# Shaping a nanobody against ribosomal protein bS20

The starting design is a nanobody (VHH) that finds no settled position on its target, the bacterial small ribosomal subunit protein bS20. All structures and outcomes here are computed, and none has been checked by experiment.

Target sequence: MPNHKSCEKRLRQEKKRSARNNYVKSTINTLSKKIRSGISLEEKQQLLNKIYSDLDKAAKRNIIHKRTASRRKARIANYVNNLSKEDQS

Starting design: EVQLVESGGGVVQPGGSLRLSCAASGFTVRKNNMSWVRQAPGKGPEWVSSIFPKVGLTMYADSVKGRFTISRDNSKNTLYLQMNSLRPEDTALYYCAKDRGGGFDFDRSSQGTLVTVSS

Here is the predicted structure of the unmutated complex.
Amino acid sequence: MPNHKSCEKRLRQEKKRSARNNYVKSTINTLSKKIRSGISLEEKQQLLNKIYSDLDKAAKRNIIHKRTASRRKARIANYVNNLSKEDQS
Amino acid sequence: EVQLVESGGGVVQPGGSLRLSCAASGFTVRKNNMSWVRQAPGKGPEWVSSIFPKVGLTMYADSVKGRFTISRDNSKNTLYLQMNSLRPEDTALYYCAKDRGGGFDFDRSSQGTLVTVSS
Repeated sequence: MPNHKSCEKRLRQEKKRSARNNYVKSTINTLSKKIRSGISLEEKQQLLNKIYSDLDKAAKRNIIHKRTASRRKARIANYVNNLSKEDQS
Repeated sequence: EVQLVESGGGVVQPGGSLRLSCAASGFTVRKNNMSWVRQAPGKGPEWVSSIFPKVGLTMYADSVKGRFTISRDNSKNTLYLQMNSLRPEDTALYYCAKDRGGGFDFDRSSQGTLVTVSS
């Protein structure tokens, strides 16, 4: 039985994987913009935990490069940590 | 000379607790990003937790969130990891590291302390 639907299956799986990857990247980008907005420090700290986790997951799944994830984690965390210091009065 | 010395590892039953210590010399723990990393037999290093300079923002991997607590004692220049509700999958070599920015690169600055969770 030489007739197969393997090409159609491969294309469906590729579309599914691409959509999932784009969703993950879009979510991380949206949260990264929100954390730098005018929300409260407490909200930024909560959001930081989510972004950190999402970046780690994306790197483990090869959606983004590990070096890129590490750099983004560092930048966002330092941003929030420096705001906490400056809020002391 | 920068040195990090871990202690507090051992054999513990599932559900048990351990507190790991990391005594630092040659730099100030409070002024640096500090992390705990673990490496299970036959696996690559896995970031566990970080504490950030000064105000001390804390971060945890999803696999340990709610069970592990990172802390520091600035008067003793020492980093801690309180591990509760331990599971067999937490079995690993645990080591601390000075981290430059909230992620980790693989950086072998110490020997580590072995934690074995087994019934």

Numbering runs sequentially along each chain, without an antibody scheme, and residues are the binder's unless marked as the target's. Each variant is made from the parent, the best design so far. When a design has no reliable pose, its residues have no contacts to describe.

## Variant 1

What follows from changing Phe52 to Met, Pro53 to Gly and Val55 to Gln in the CDR2 loop, along with Phe104 to Gln?

The variant ranks worse, so the starting design remains the parent. Two aromatic rings are gone and the loop is probably more flexible, but without a dependable pose the cause is unknown.

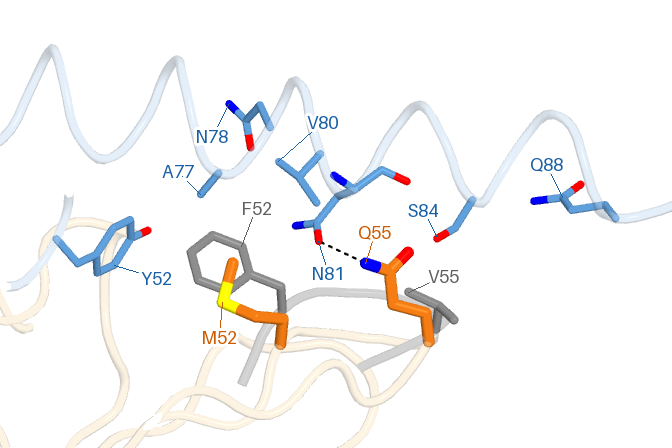
Val55 to Gln and Phe52 to Met, with old side chains in gray and new ones in orange, near target Tyr52, Ala77 and Asn81 in blue. Throughout, dashed lines are the polar contacts of just the one model drawn; some don't hold up in repeat predictions, and the text doesn't count them.

## Variant 2

How does the design respond to Val29 to Ile in CDR1 and Phe52 to Tyr in CDR2?

The pair is predicted to diminish binding. These are small additions, a methylene and a hydroxyl, and the placement stays too uncertain to explain their effect.

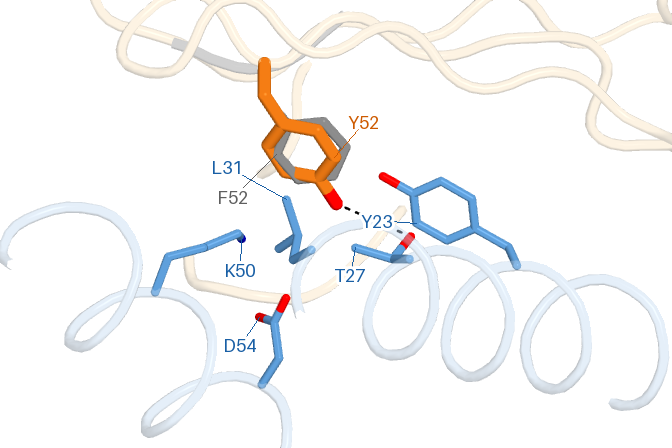
Phe52 to Tyr near target Tyr23, Thr27 and Leu31, with the parent laid onto the new pose.

## Variant 3

What happens when CDR2 takes Leu57 to Phe and Met59 to Glu?

By the model, this variant is less likely to bind. It gains an aromatic ring and trades a hydrophobic chain for a negative charge, without finding a definite site.

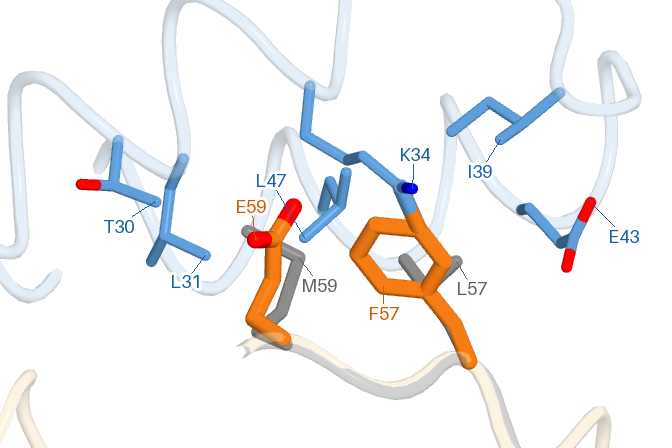
Met59 to Glu and Leu57 to Phe near target Leu31, Lys34 and Ile39, with the parent overlaid.

## Variant 4

What comes of combining Asn33 to Ser in CDR1, Phe52 to Met and Leu57 to Pro in CDR2, and Gly102 to Ala?

The combination ranks below the parent. Proline and alanine both restrict the backbone more than the residues they replace, though no reliable pose ties that to the result.

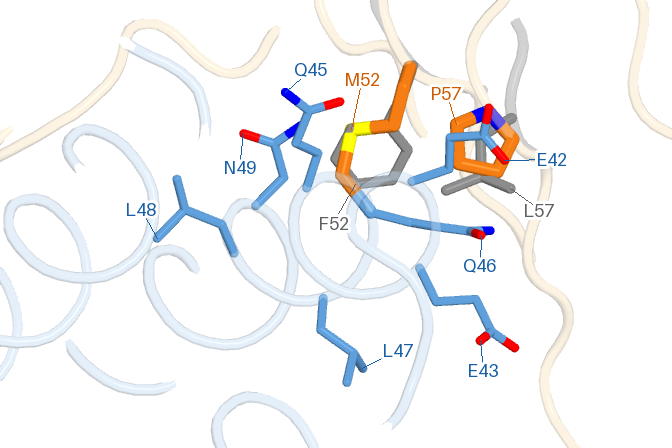
Phe52 to Met and Leu57 to Pro near target Gln45, Leu48 and Asn49, with the parent overlaid.

## Variant 5

Positions 101 to 103 form a run of glycines. What do Gly101 to Ala and Gly103 to Lys do there?

The modelled interface deteriorates. The stretch loses some backbone freedom and gains a positive charge, while the binder's position remains unresolved.

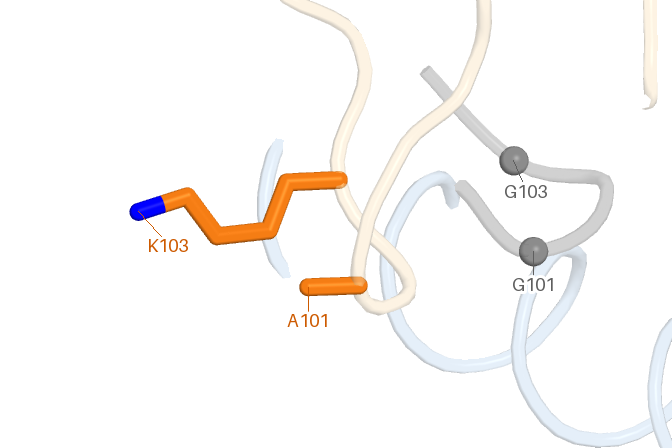
Gly101 to Ala and Gly103 to Lys, with the parent overlaid and no target residue close enough to draw.

## Variant 6

How do Val55 to Gln and Leu57 to Phe fare alongside Gly101 to Asn and Gly103 to Asp?

Predicted binding falls. An added acid might seem suited to a target rich in lysine and arginine, but no trustworthy pose emerges from this set.

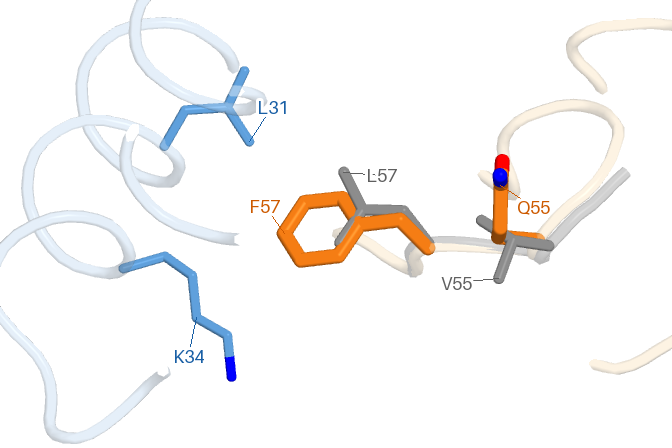
Leu57 to Phe and Val55 to Gln near target Leu31 and Lys34, with the parent overlaid.

## Variant 7

What is the effect of Pro53 to Ile, Lys54 to Asp and Val55 to Gln in CDR2, plus Phe104 to Trp?

This variant ranks worse. It reverses a charge in the loop and enlarges the ring at 104, and there are no firm contacts to show which change matters.

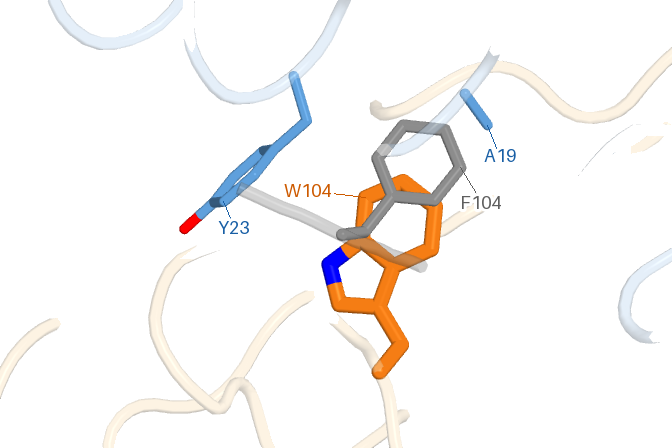
Phe104 to Trp near target Ala19 and Tyr23, with the parent overlaid.

## Variant 8

Where do Met59 to Trp and Phe104 to Thr leave the design?

They leave it less likely to bind, by the model. Aromatic bulk is added at 59 and removed at 104, and the pose is still uncertain.

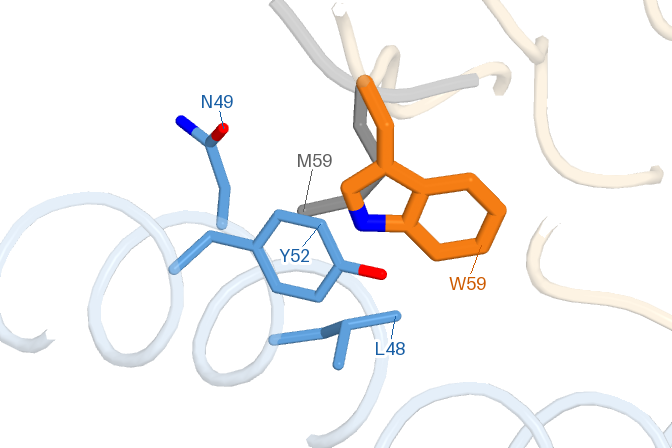
Met59 to Trp near target Leu48, Asn49 and Tyr52.

## Variant 9

What results from Phe52 to Ser together with Gly103 to Phe?

The changes are predicted to diminish binding. In effect a phenyl ring moves from CDR2 into the glycine run, with no dependable partner in either place.

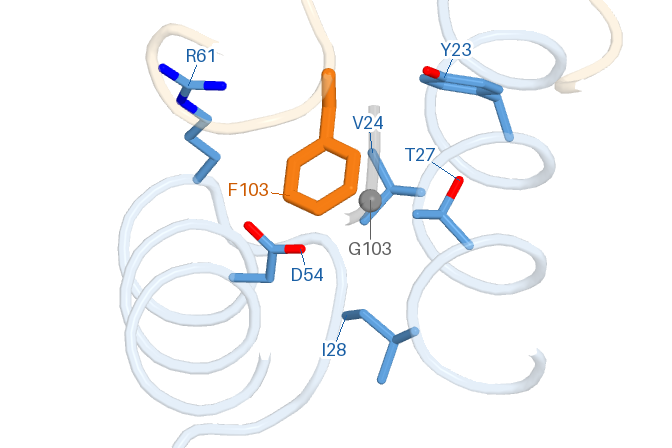
Gly103 to Phe near target Tyr23, Val24 and Ile28, with the parent overlaid.

## Variant 10

How does CDR2 do with Phe52 to Ile and Met59 to Trp?

The variant ranks worse than its parent. Both positions stay hydrophobic while changing shape, but the pose is too doubtful to judge their fit.

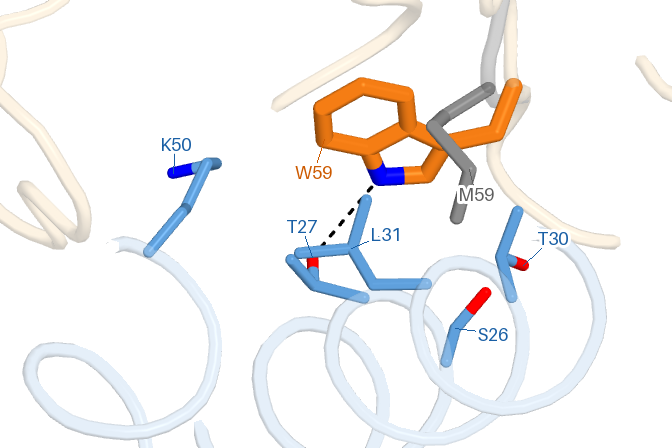
Met59 to Trp near target Thr27, Thr30 and Leu31, with the parent overlaid.

## Variant 11

What if CDR2 takes Phe52 to Asn and Val55 to Asn?

The modelled interface deteriorates. Amides generally need hydrogen-bond partners to repay the cost of leaving water, and no settled pose shows whether these find any.

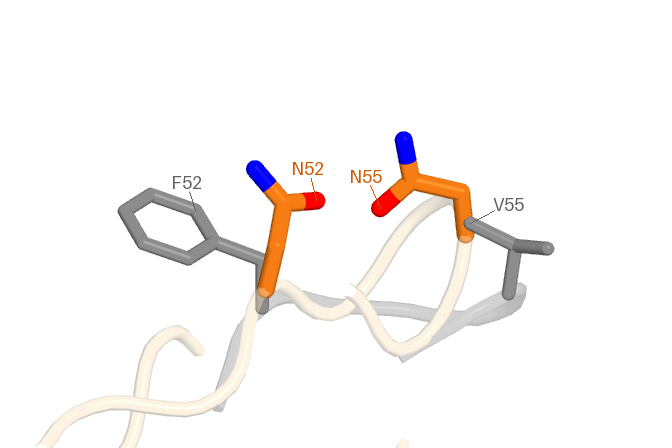
Phe52 to Asn and Val55 to Asn, with the parent overlaid and no target residue within drawing range.

## Variant 12

What do Phe52 to Ser, Pro53 to His, Met59 to Asp and Gly102 to Ile do together?

They rank worse, and the starting design is still the parent. CDR2 becomes more polar and the glycine run bulkier, with no reliable contacts to account for the result.

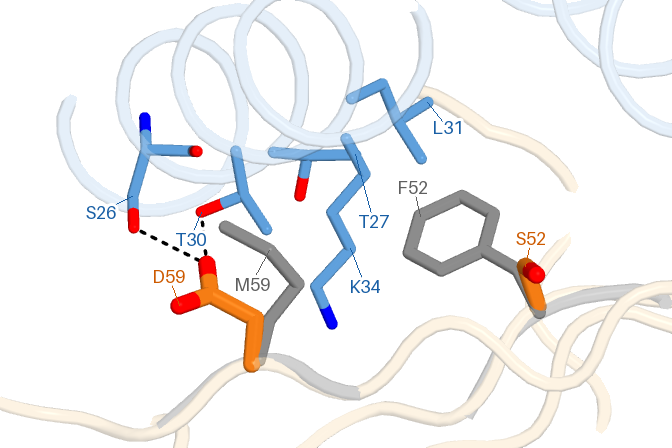
Met59 to Asp and Phe52 to Ser near target Thr27, Leu31 and Lys34, with the parent overlaid.

## Variant 13

What comes of Phe52 to Leu, Pro53 to Ser, Leu57 to Phe and Gly102 to Asn?

The variant ranks far better and becomes the parent, carrying all four changes forward.

The binder now has a defined position on the target's helices. Leu52 nestles against target Leu48, Ala77 and Val80, while Phe57 lies against target Leu41, Gln45 and Val80. Ser53 hydrogen-bonds to target Asn81, and Asn102 both touches and hydrogen-bonds to target Ser70.

Covering a largely hydrophobic patch, with polar bonds to orient the binder, plausibly explains the gain. No single change can take the credit, and Phe57 also appears in variants 3 and 6, which rank worse.

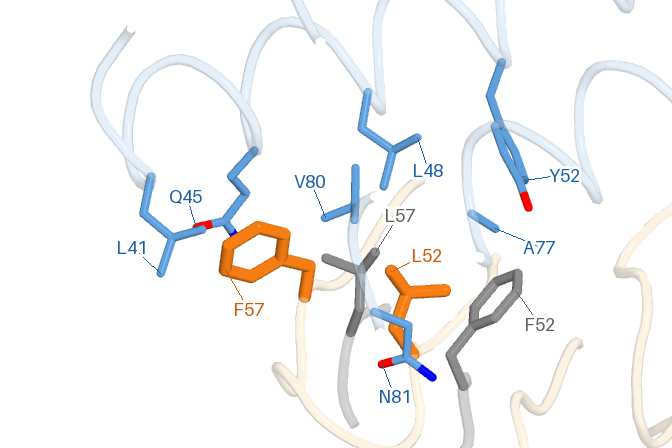
Phe52 to Leu and Leu57 to Phe near target Leu41, Gln45, Leu48, Ala77 and Val80.

## Variant 14

What happens with Lys54 to Asn and Val55 to Ser? In the parent, both CDR2 residues rest against target Asn81 and hydrogen-bond to it through their backbones. Lys54 also bonds to target Asn82 and sits near the like charge of target Lys85.

The modelled interface improves, and this variant becomes the parent.

The pose shifts. Asn54 keeps the backbone bond, adds hydrogen bonds to the backbones of target Asn81 and Ser84, and lies against both, as well as target Lys85 and Glu86. Ser55 only grazes the target. Elsewhere, Asn33 gains a hydrogen bond to target Asn78 and the Ser53 backbone gains one to target Asn81. Leu52 and Phe57 leave target Val80, and Phe57 also leaves target Leu41.

Relief of charge repulsion and the new hydrogen bonds probably outweigh the lost packing, though the two changes are not tested separately.

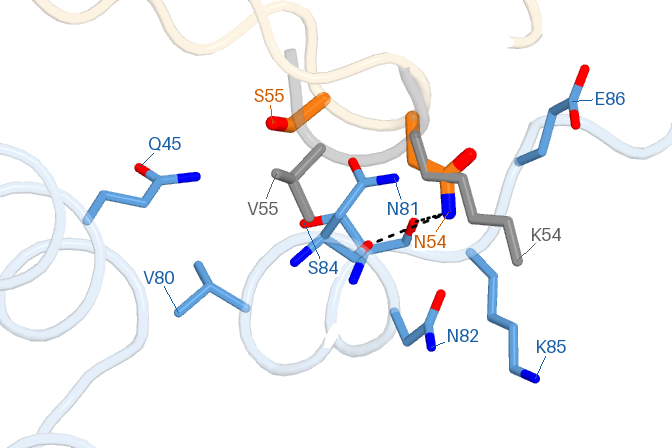
Lys54 to Asn and Val55 to Ser near target Asn81, Ser84, Lys85 and Glu86.

## Variant 15

How does the design take Arg30 to Ser, Asn54 to Lys, Ser55 to Thr and Phe57 to Leu? Arg30, in CDR1, forms a salt bridge with target Glu86. Asn54 bonds to target Asn81 and Ser84, Ser55 makes only glancing contact, and Phe57 leans on target Gln45.

The set is predicted to diminish binding and is dropped.

Ser30 has no lasting contact. Lys54 still meets target Asn81 and bonds to target Asn82, but the bonds to the target's backbone disappear, as does the bond from Ser53's backbone. Thr55 gains packing and a backbone bond with target Asn81, and Leu57 still reaches target Gln45. Losing the salt bridge and the Asn54 network is the likely cost.

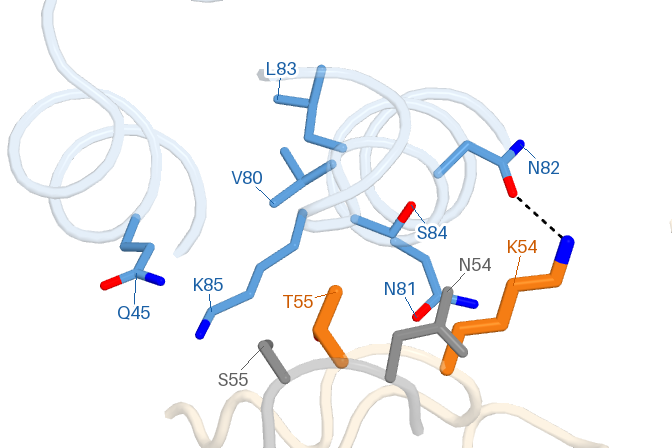
Asn54 to Lys and Ser55 to Thr near target Asn81, Asn82, Ser84 and Lys85.

## Variant 16

What follows from Leu52 to Phe and Phe104 to Leu? Leu52 sits against target Leu48 and Asn81, and Phe104 against target Arg67.

By the model, the variant is far less likely to bind, so the parent stays.

Phe52 keeps those neighbours and adds target Ala77, yet Ser53 loses its backbone bond to target Asn81. Leu104 gives up target Arg67 and merely brushes target Arg71. The larger ring at 52 may nudge the loop out of place, and leucine lacks the flat aromatic face that suits arginine. Either change, or both, could be responsible.

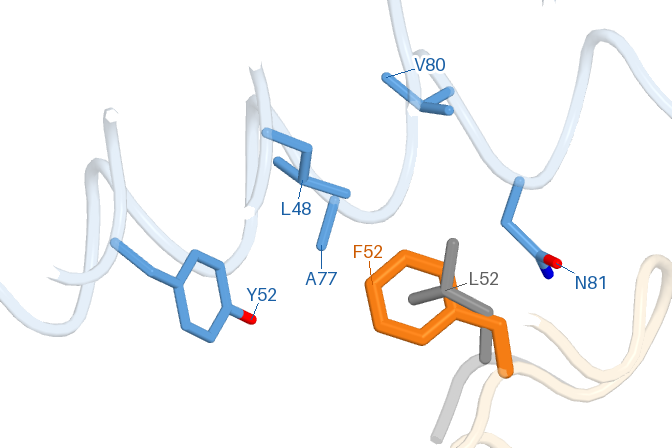
Leu52 to Phe near target Leu48, Tyr52, Ala77 and Asn81.

## Variant 17

What is the effect of Phe57 to Asn, Met59 to Phe, Gly103 to Val and Phe106 to Leu? Phe57 contacts target Gln45, and Met59 fits against target Leu48, Asn49 and Tyr52. Gly103 and Phe106 just skim target Ser70.

The modelled interface deteriorates sharply, and none of the changes is kept.

Asn57 makes only faint contact, and Phe59 retains target Leu48 and Asn49 but loses target Tyr52. Val103 remains marginal, and Leu106 has no stable partner. Leu52 also parts from target Leu48, and Asn54 from target Ser84. This suggests that CDR2 is unseated, perhaps because a rigid ring at 59 fits less well than flexible methionine, or because a small amide at 57 offers too little surface.

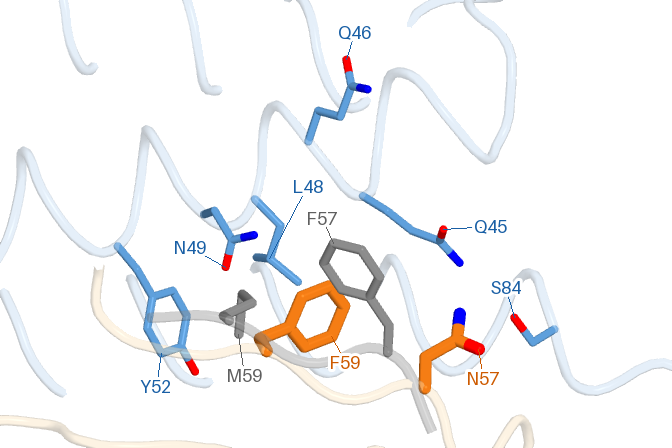
Met59 to Phe and Phe57 to Asn near target Gln45, Leu48, Asn49 and Tyr52.

## Variant 18

What do Ser50 to Gly and Phe106 to Asp do? Ser50, in CDR2, lightly touches target Tyr52, and Phe106 lightly touches target Ser70.

Predicted binding is essentially unchanged, and the parent is retained. Neither new residue holds a steady contact, so these positions probably contribute little to the interface.

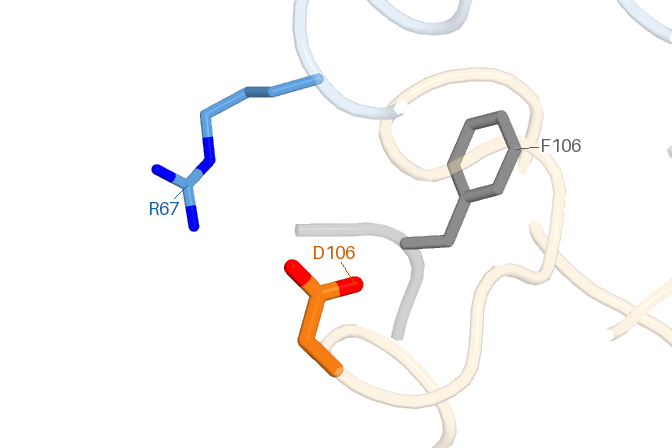
Phe106 to Asp near target Arg67, with the parent overlaid.

## The final design

Variant 14 is the best overall. It carries Leu52, Ser53, Phe57 and Asn102 from variant 13, plus Asn54 and Ser55. It ranks far better than the start, although confidence in its predicted interface is only moderate.

Final design: EVQLVESGGGVVQPGGSLRLSCAASGFTVRKNNMSWVRQAPGKGPEWVSSILSNSGFTMYADSVKGRFTISRDNSKNTLYLQMNSLRPEDTALYYCAKDRGNGFDFDRSSQGTLVTVSS

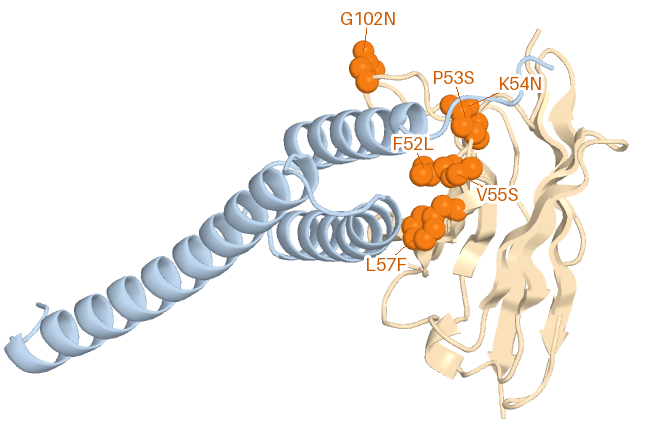
The final complex, with the target in pale blue, the binder in pale orange and the side chains that differ from the start as orange spheres.

## What this target wants from a binder

The predictions favor a CDR2 that combines hydrophobic packing with compact polar side chains. Leu52 and Met59 cover target Leu48, with Met59 also reaching target Tyr52 and Phe57 resting on target Gln45. Ser53 and Asn54 hydrogen-bond around target Asn81, beside a small, lightly engaged Ser55. CDR1 supplies an amide, Asn33, for target Asn78 and Asn81, and a positive charge, Arg30, for target Glu86. Further along, the ring of Phe104 meets target Arg67.

The framework also takes part, though no variant tests these contacts. Trp47 lies against target Tyr52, Ser53 and Asp56, and the Tyr60 backbone bonds to target Asn49. Glu46 and Asp62 form salt bridges with target Lys60 and Lys57, respectively.

Because the changes come in groups, what to avoid is an inference. The predictions disfavor sets that restore lysine at 54 while removing Arg30, put a ring at 52 while removing the one at 104, or include a small polar residue at 57 with a ring at 59. Positions 50 and 106 appear more tolerant. Above all, the model favors keeping the hydrogen bonds around target Asn81 together with the packing on target Leu48.